Researcher: The target is RecQ mediated genome instability 2 from Anolis. Its site combines strands, a proline-rich stretch near the N-terminus, and loops and helices toward the C-terminus.

The target sequence: MAQGAPRPSPSSSTSPPPVKVLASQLRRCCRRDPVDGWLLDRAEFGRRALAVPVVWMQGKVLSVEAGPGGGAVRLRDGSGCFVAEGAGGVPKGRPCLHAGKYVMVLGLVRSCGPGEPTLRALKLTDLSGNPLNEASWEAEVEELHRRVLP

The starting minibinder, 69 residues long: MKTKEELEKIYEEFKNQSKSKEEVLEKLKKLINELQLEFYEAYFEGNPLSMKEILKQIFILMDFYEDFQ

Structure prediction before any mutation:
């Protein structure tokens, strides 16, 4: 580390970048304080808890529900299921709205449990064109938390 | 920070240099992942202008990814 004391984190007015997470990890988040929002427990990576207002998740589409406000898409990664609300309203999100597609979702965390974690979709991207994306996802998540995020 | 035009040139290079559709997609994904690391670096540096530009580049590359497949 180049400094003797930790540099202060950016203020709470600057939203952190989307954090890569698995559904099971997000489901275990807790709400400690209304100001701090959702906290991701990272003990399995030897890291302290991290605020995760925006997440990067990937999964295979299980079902699509159309509706006002863009409906919802239910997805599965290797660890569990999650829901992306408003998916139909996201620009260029429509190619992703089919069961069986493997999709990246950037979203605002709306709830973590006791049911399936739920996001408000900000960006959807169809990753189906290379099947290795699904196979590598869990390793990508682990690498981020072990090697990049303090 | 790369403009959309600069990213389009990189995308064309990926298509010209690659022997398969999967190889193009892998190059795009690798670049996206590299920008994600830069995104976190900009955040820890307290540089919100860089963060905004990096996110814009990520979204452009993700659109290339989806359009190509």
């Amino acid at each position: 580390m180049a400094q003797g004391a930790p540099r202060p984190s950016p203020s709470s007015s600057t939203s952190p970048p989307p954090v890569k997470v698995l559904a099971s990890q997000l489901r275990r988040c807790c709400r400690r304080d209304p100001v701090d929002g959702w906290l991701l427990d990272r003990a399995e990576f030897g890291r302290r808890a991290l605020a995760v207002p925006v997440v990067w998740m990937q999964g295979k589409v299980l079902s699509v529900e159309a509706g006002p406000g863009g409906g919802a898409v239910r997805l599965r990664d290797g660890s569990g299921c999650f829901v992306a609300e408003g998916a139909g309203g996201v620009p260029k999100g429509r190619p992703c709205l089919h069961a069986g597609k493997y999709v990246m979702v950037l979203g605002l965390v709306r709830s973590c449990g006791p049911g399936e974690p739920t996001l408000r979709a900000l960006k959807l991207t169809d990753l189906s064109g290379n099947p290795l994306n699904e196979a590598s996802w869990e390793a990508e998540v682990e690498e981020l938390h072990r090697r990049v995020l303090p | 920070m790369k403009t959309k035009e600069e990213l389009e040139k990189i995308y064309e290079e990926f298509k010209n240099q690659s022997k398969s559709k999967e190889e193009v997609l892998e190059k795009l994904k690798k670049l996206i992942n590299e920008l994600q690391l830069e995104f976190y670096e900009a955040y820890f540096e307290g540089n919100p202008l860089s963060m905004k530009e990096i996110l814009k580049q990520i979204f452009i590359l993700m659109d290339f990814y989806e359009d190509f497949q």

Modeller: All structures and outcomes here are computed predictions, not laboratory measurements.

Researcher: The binder's Gln36 hydrogen-bonds to target Lys20 and rests against Trp56, while its Tyr43 lies along target prolines. What about tryptophan in place of Gln36 and valine in place of Tyr43?

Modeller: The modelled interaction gets far weaker. No reliable pose emerges to explain why.

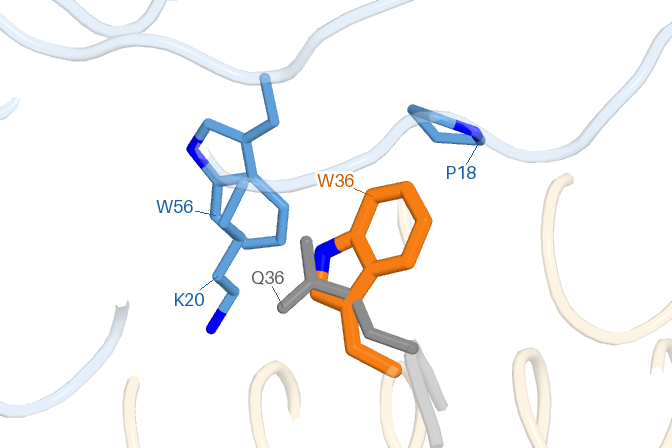
Tryptophan in place of Gln36, with the old side chain gray, the new one orange, and target Pro18, Lys20 and Trp56 blue. Only one of the repeated predictions is pictured each time, with dashes for its possible hydrogen bonds; the description keeps to bonds found in a majority of the models.

Researcher: And tyrosine in place of both Phe39, which touches target Pro17 and Pro18, and Glu66, which touches target Asp126?

Modeller: The modelled interface deteriorates. The tyrosines hydrogen-bond to the target's Ser15 backbone and Trp56, respectively, but the binder shifts and loses bonds to target Lys20 and Asn133, perhaps outweighing those gains.

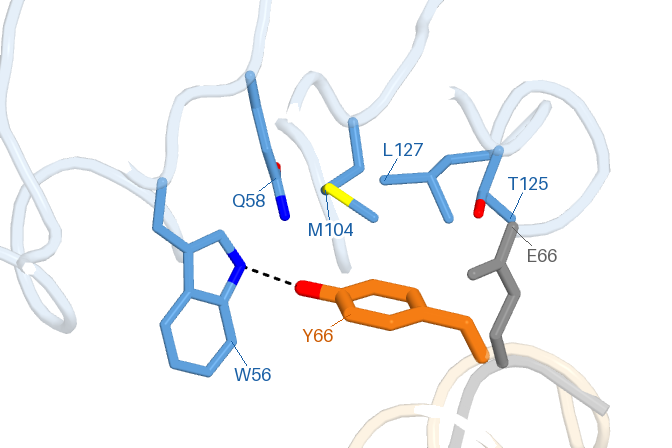
Tyrosine in place of Glu66 near target Trp56 and Met104, with the old binder overlaid on the new pose.

Researcher: Binder Phe59 contacts target Leu106 and Lys123, and binder Asp63 forms salt bridges with target Lys92 and Lys123. Suppose valine and tyrosine take their respective places?

Modeller: The modelled interaction is much weaker, with no dependable pose. Lost packing, lost charge pairing or both could be responsible.

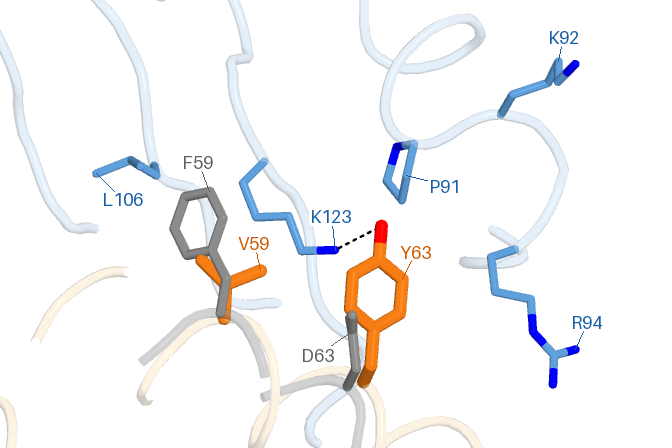
Valine in place of Phe59 and tyrosine in place of Asp63, near target Lys92, Leu106 and Lys123.

Researcher: What about glutamine in place of Met62, with phenylalanine in place of both Tyr65 and Glu66?

Modeller: Met62 lies on the target's strands around Trp56, Tyr65 hydrogen-bonds to target Asn133, and Glu66 touches target Asp126. This mutant's modelled interface deteriorates sharply, leaving a pose too uncertain to interpret.

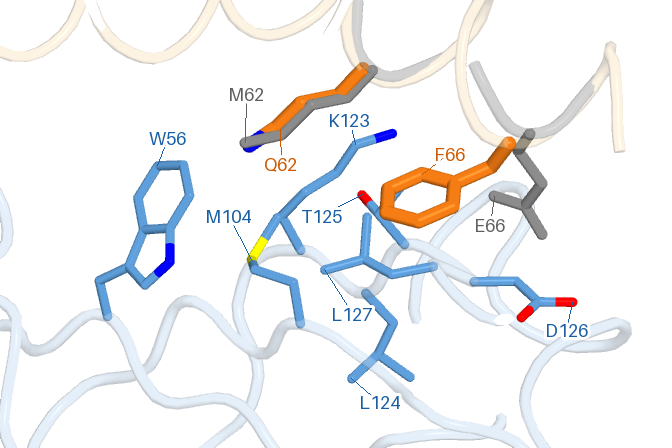
Glutamine in place of Met62 and phenylalanine in place of Glu66, overlaid on the earlier pose near target Trp56 and Asp126.

Researcher: And methionine in place of Phe44, which meets target Leu149 and Pro150, plus asparagine in place of Gln69, which bonds to the target backbone at Asp126 and Gly129?

Modeller: A far weaker modelled interaction results. Methionine still reaches Pro150 and asparagine keeps those backbone bonds, so the contacts don't explain the size of the drop.

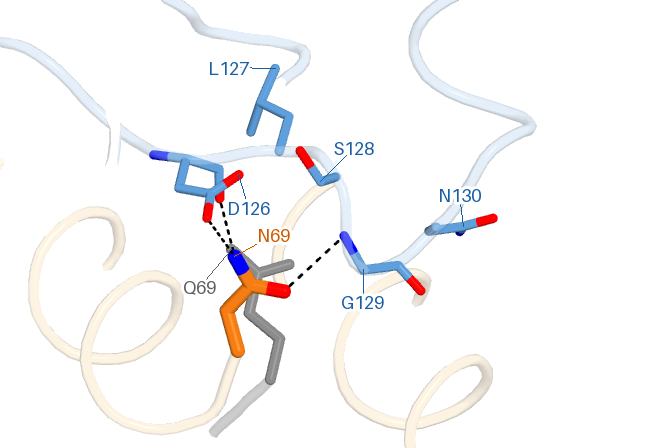
Asparagine in place of Gln69, beside target Asp126 and Gly129.

Researcher: What of serine alone in place of Glu66, which lies against target Asp126?

Modeller: The modelled interaction is about the same. Serine only grazes target Thr125 and Asp126, suggesting that glutamate contributes little. The starting design remains the best so far.

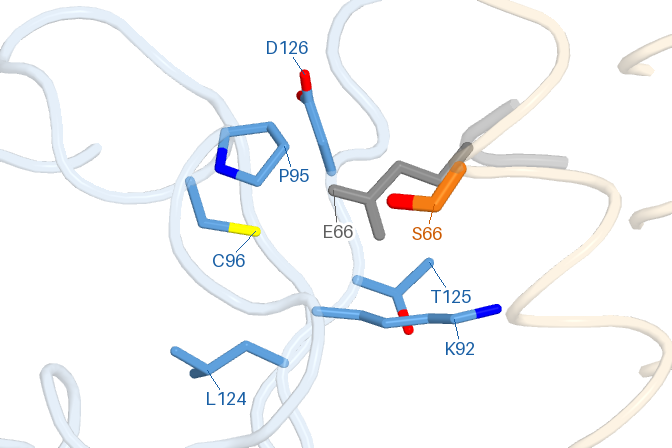
Serine in place of Glu66, near target Thr125 and Asp126.

Researcher: And tryptophan in place of Phe44, next to target Leu149 and Pro150?

Modeller: The modelled interface improves, making this the best design so far. The larger ring keeps Pro150 and reaches target Arg7, so bridging both ends of the target may help.

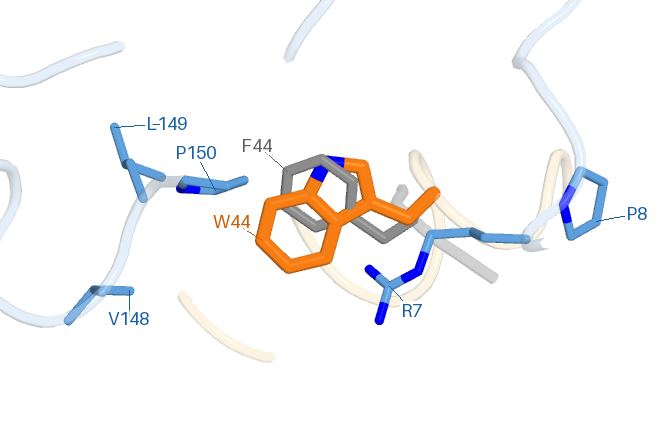
Tryptophan in place of Phe44, near target Arg7 and Pro150.

Researcher: Building on that, what about isoleucine in place of Glu22, which touches target Asn130, and glutamine in place of Met62, on the target's strands?

Modeller: The modelled interaction gets stronger, and both carry forward. Isoleucine still touches Asn130, while glutamine stays against target Trp56 and hydrogen-bonds to Thr125. Either could be responsible, but glutamine, earlier part of a losing mutant, is tolerated here.

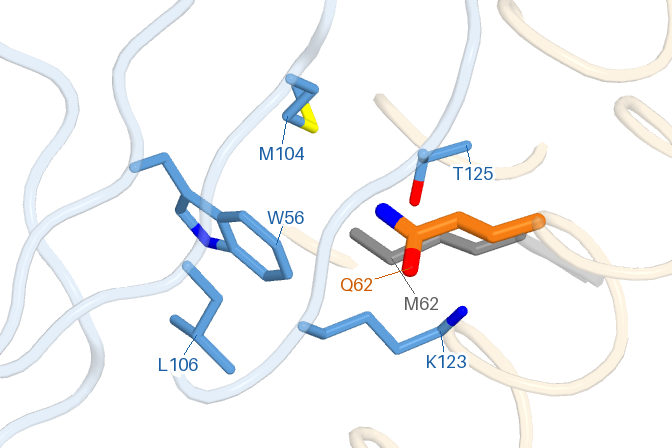
Glutamine in place of Met62, near target Trp56, Lys123 and Thr125.

Researcher: Next, lysine in place of Ser50 and serine in place of Glu66?

Modeller: Ser50 has no lasting target contact, while Glu66 now pairs with target Arg94 and bonds to the Asp126 backbone. The modelled interface improves, so both join the best design so far. Serine keeps that backbone bond and lysine finds no steady partner, leaving the gain unexplained.

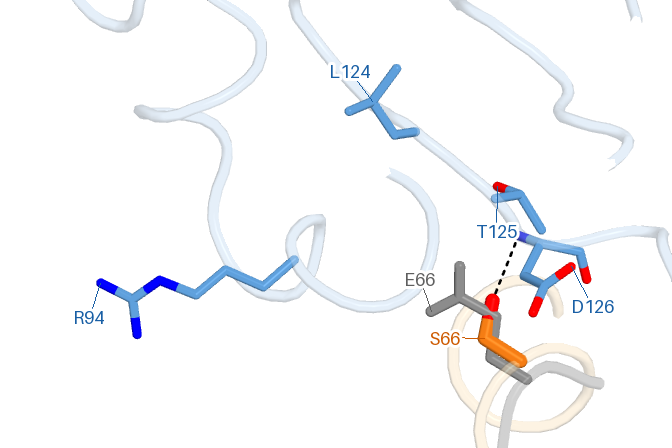
Serine in place of Glu66, near target Arg94 and Asp126.

Researcher: What about alanine in place of Leu25, which touches target Gly129, and proline in place of Ser66, bonded to target Asp126?

Modeller: The modelled interaction weakens greatly. The binder shifts, losing that bond and its salt bridge to target Lys123. Proline cannot donate a hydrogen bond and may distort the helix, though shortening Leu25 could also matter.

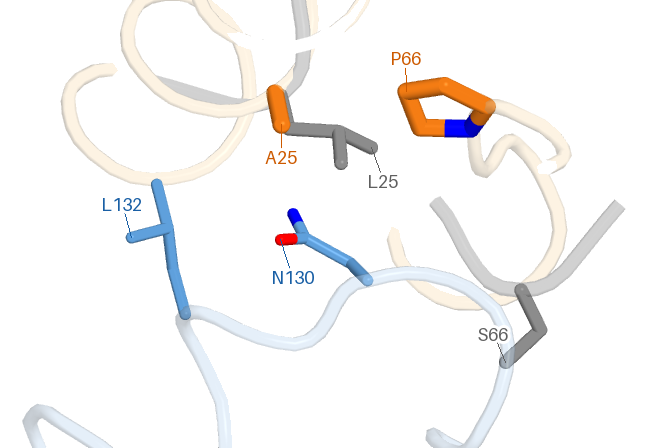
Alanine in place of Leu25 and proline in place of Ser66 near target Asn130 and Leu132, with the old binder overlaid on the new pose.

Researcher: And aspartate in place of Gln36, now just brushing target Lys20 and Trp56, with isoleucine in place of Leu37, which contacts target Val148?

Modeller: The modelled interface deteriorates. Aspartate pairs with Lys20, but isoleucine loses Val148 and the salt bridge to target Lys123 disappears, possibly costing more than the new pairing adds.

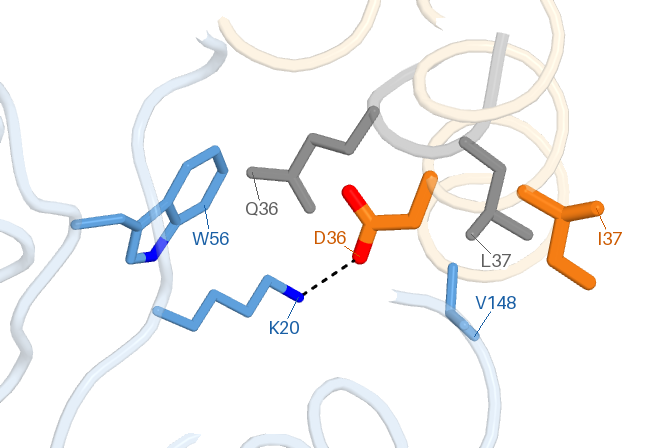
Aspartate in place of Gln36 and isoleucine in place of Leu37, near target Lys20, Trp56 and Val148.

Researcher: Consider asparagine in place of Tyr43, methionine in place of Ile58 and proline in place of Gln62.

Modeller: Tyr43 covers the target's proline-rich stretch, and the other two touch target Trp56. The modelled interaction becomes far weaker. In the shifted pose, asparagine has no steady contact and methionine has little, while proline still meets Trp56. Lost aromatic packing and helix strain are plausible causes.

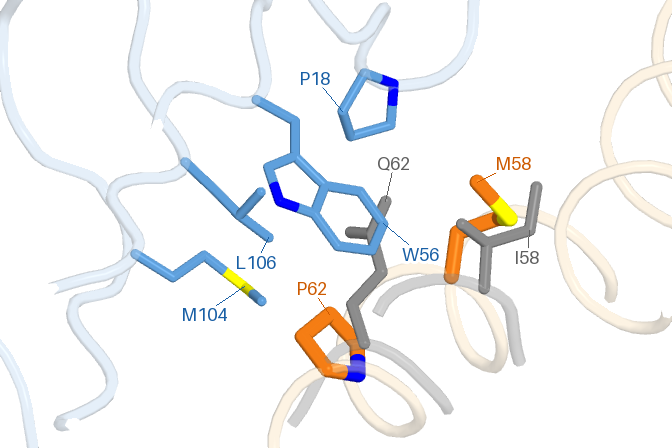
Methionine in place of Ile58 and proline in place of Gln62 near target Trp56 and Met104, with the old binder overlaid on the new pose.

Researcher: What about phenylalanine in place of Tyr40 and isoleucine in place of Tyr43?

Modeller: Both tyrosines touch target Pro17, and Tyr40 also hydrogen-bonds to the target's Pro18 backbone. The modelled interface deteriorates severely, with no trustworthy pose. Losing the hydroxyl at 40 or the ring at 43 may explain it.

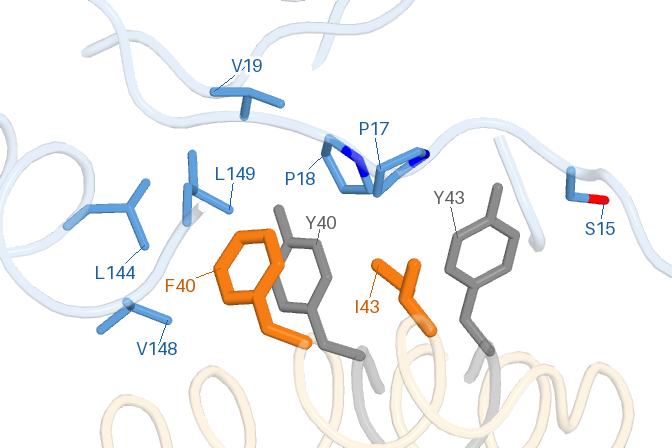
Phenylalanine in place of Tyr40 and isoleucine in place of Tyr43, near target Pro17, Pro18 and Leu149.

Researcher: And asparagine in place of Glu26, which skims target Asn130 and Leu132?

Modeller: The modelled interaction is essentially unchanged despite a new hydrogen bond to Asn130, so this mutant isn't kept.

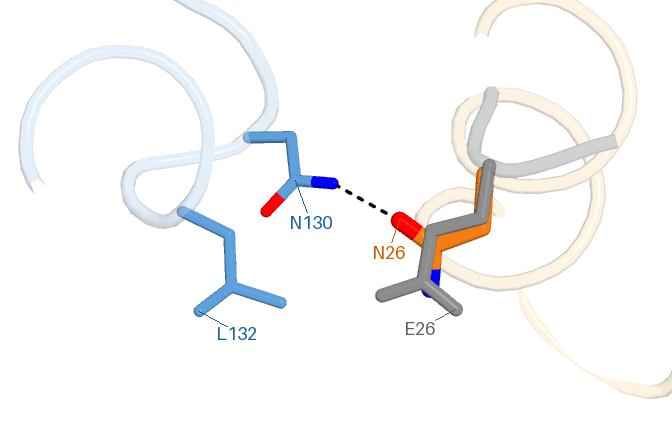
Asparagine in place of Glu26, near target Asn130 and Leu132.

Researcher: How about methionine in place of Ile22, now grazing target Gly129 and Asn130, and asparagine in place of Gln36, grazing target Lys20 and Trp56?

Modeller: That gives a much weaker modelled interaction. Methionine settles against Asn130, but the shorter asparagine misses Lys20, and binder Ser66 loses its bond to target Asp126. Those losses may contribute.

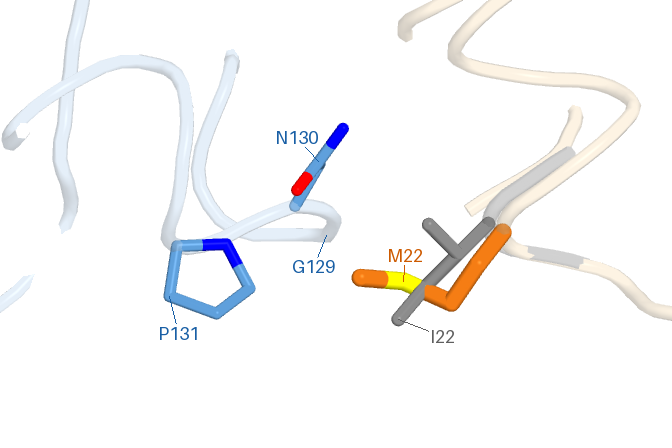
Methionine in place of Ile22, near target Gly129 and Asn130.

Researcher: And serine in place of Pro48, which has no stable target contact?

Modeller: The modelled interface holds about level. Serine finds no partner either, and the best design so far stands.

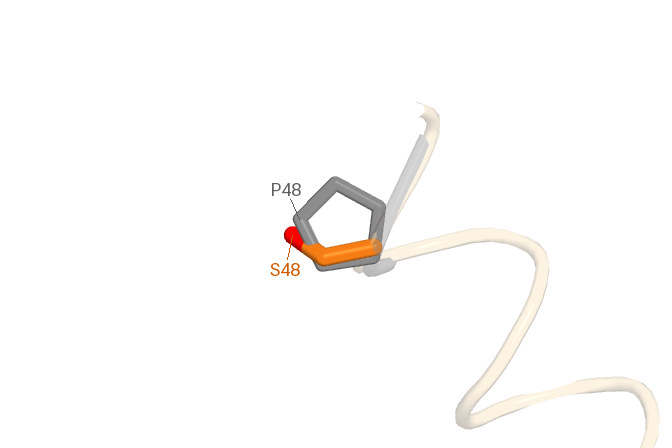
Serine in place of Pro48, with no target residue close enough to draw.

Researcher: What about asparagine in place of Glu26, glutamate in place of Gln36 and methionine in place of Phe39?

Modeller: Glu26 lightly touches target Asn130, Gln36 brushes target Lys20 and Trp56, and Phe39 rests on target Pro17 and Pro18. The modelled interaction gets stronger, and all three are kept. Asparagine bonds to Asn130, glutamate pairs with Lys20 while lying against Trp56, and methionine spans Pro17 and Trp56. Asparagine alone makes little difference, so the gain probably involves one or both of the others.

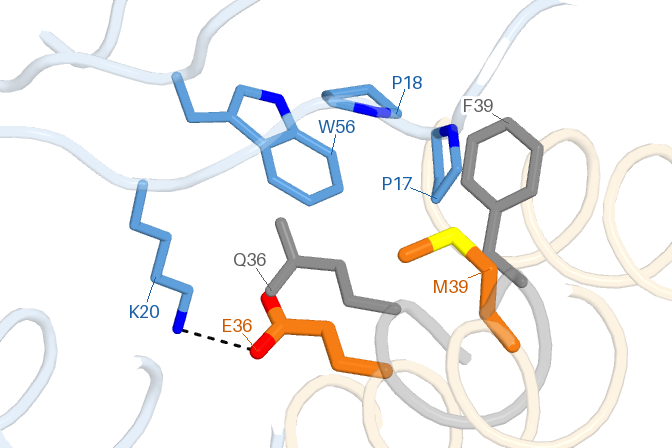
Glutamate in place of Gln36 and methionine in place of Phe39, near target Pro17, Lys20 and Trp56.

Researcher: Which design is best overall?

Modeller: That last mutant, whose modelled interaction is far stronger than the starting design's. It carries Ile22, Asn26, Glu36, Met39, Trp44, Lys50, Gln62 and Ser66, and its interface is confidently predicted.

Its sequence: MKTKEELEKIYEEFKNQSKSKIEVLNKLKKLINELELEMYEAYWEGNPLKMKEILKQIFILQDFYSDFQ

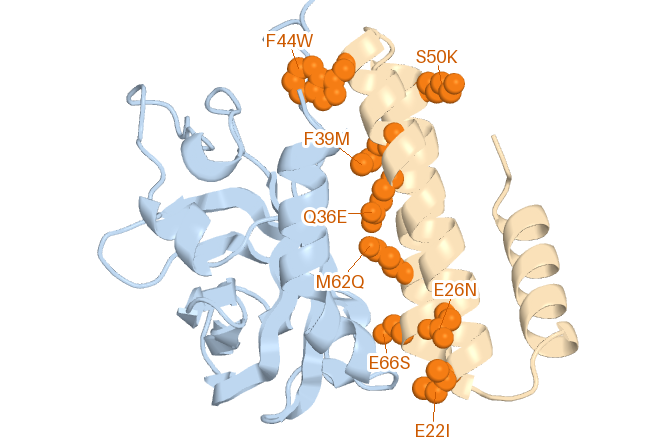
The final complex, with the target pale blue, the binder pale orange and side chains that differ from the start as orange spheres.

Researcher: So what does this target want from a binder?

Modeller: On the binder's second helix, the predictions favor aromatic rings against target prolines: Tyr40, with its backbone hydrogen bond, Tyr43 and Trp44. Only the tryptophan's benefit is isolated by a single replacement. They also favor acidic side chains facing target lysines, with binder Glu36 at Lys20 and binder Asp63 at Lys92 and Lys123.

Binder Leu37, Met39 and Phe59 supply hydrophobic contact with target Val148, Trp56 and Leu106, respectively, while polar Ser66 and Gln69 on the binder bond to the target backbone around Asp126.

The predictions disfavor proline at binder positions 62 and 66, removing the ring at 43, and tryptophan or shorter side chains at 36, though each warning rests on combined replacements. A new hydrogen bond or salt bridge is no guarantee of a predicted gain, especially when existing contacts are lost.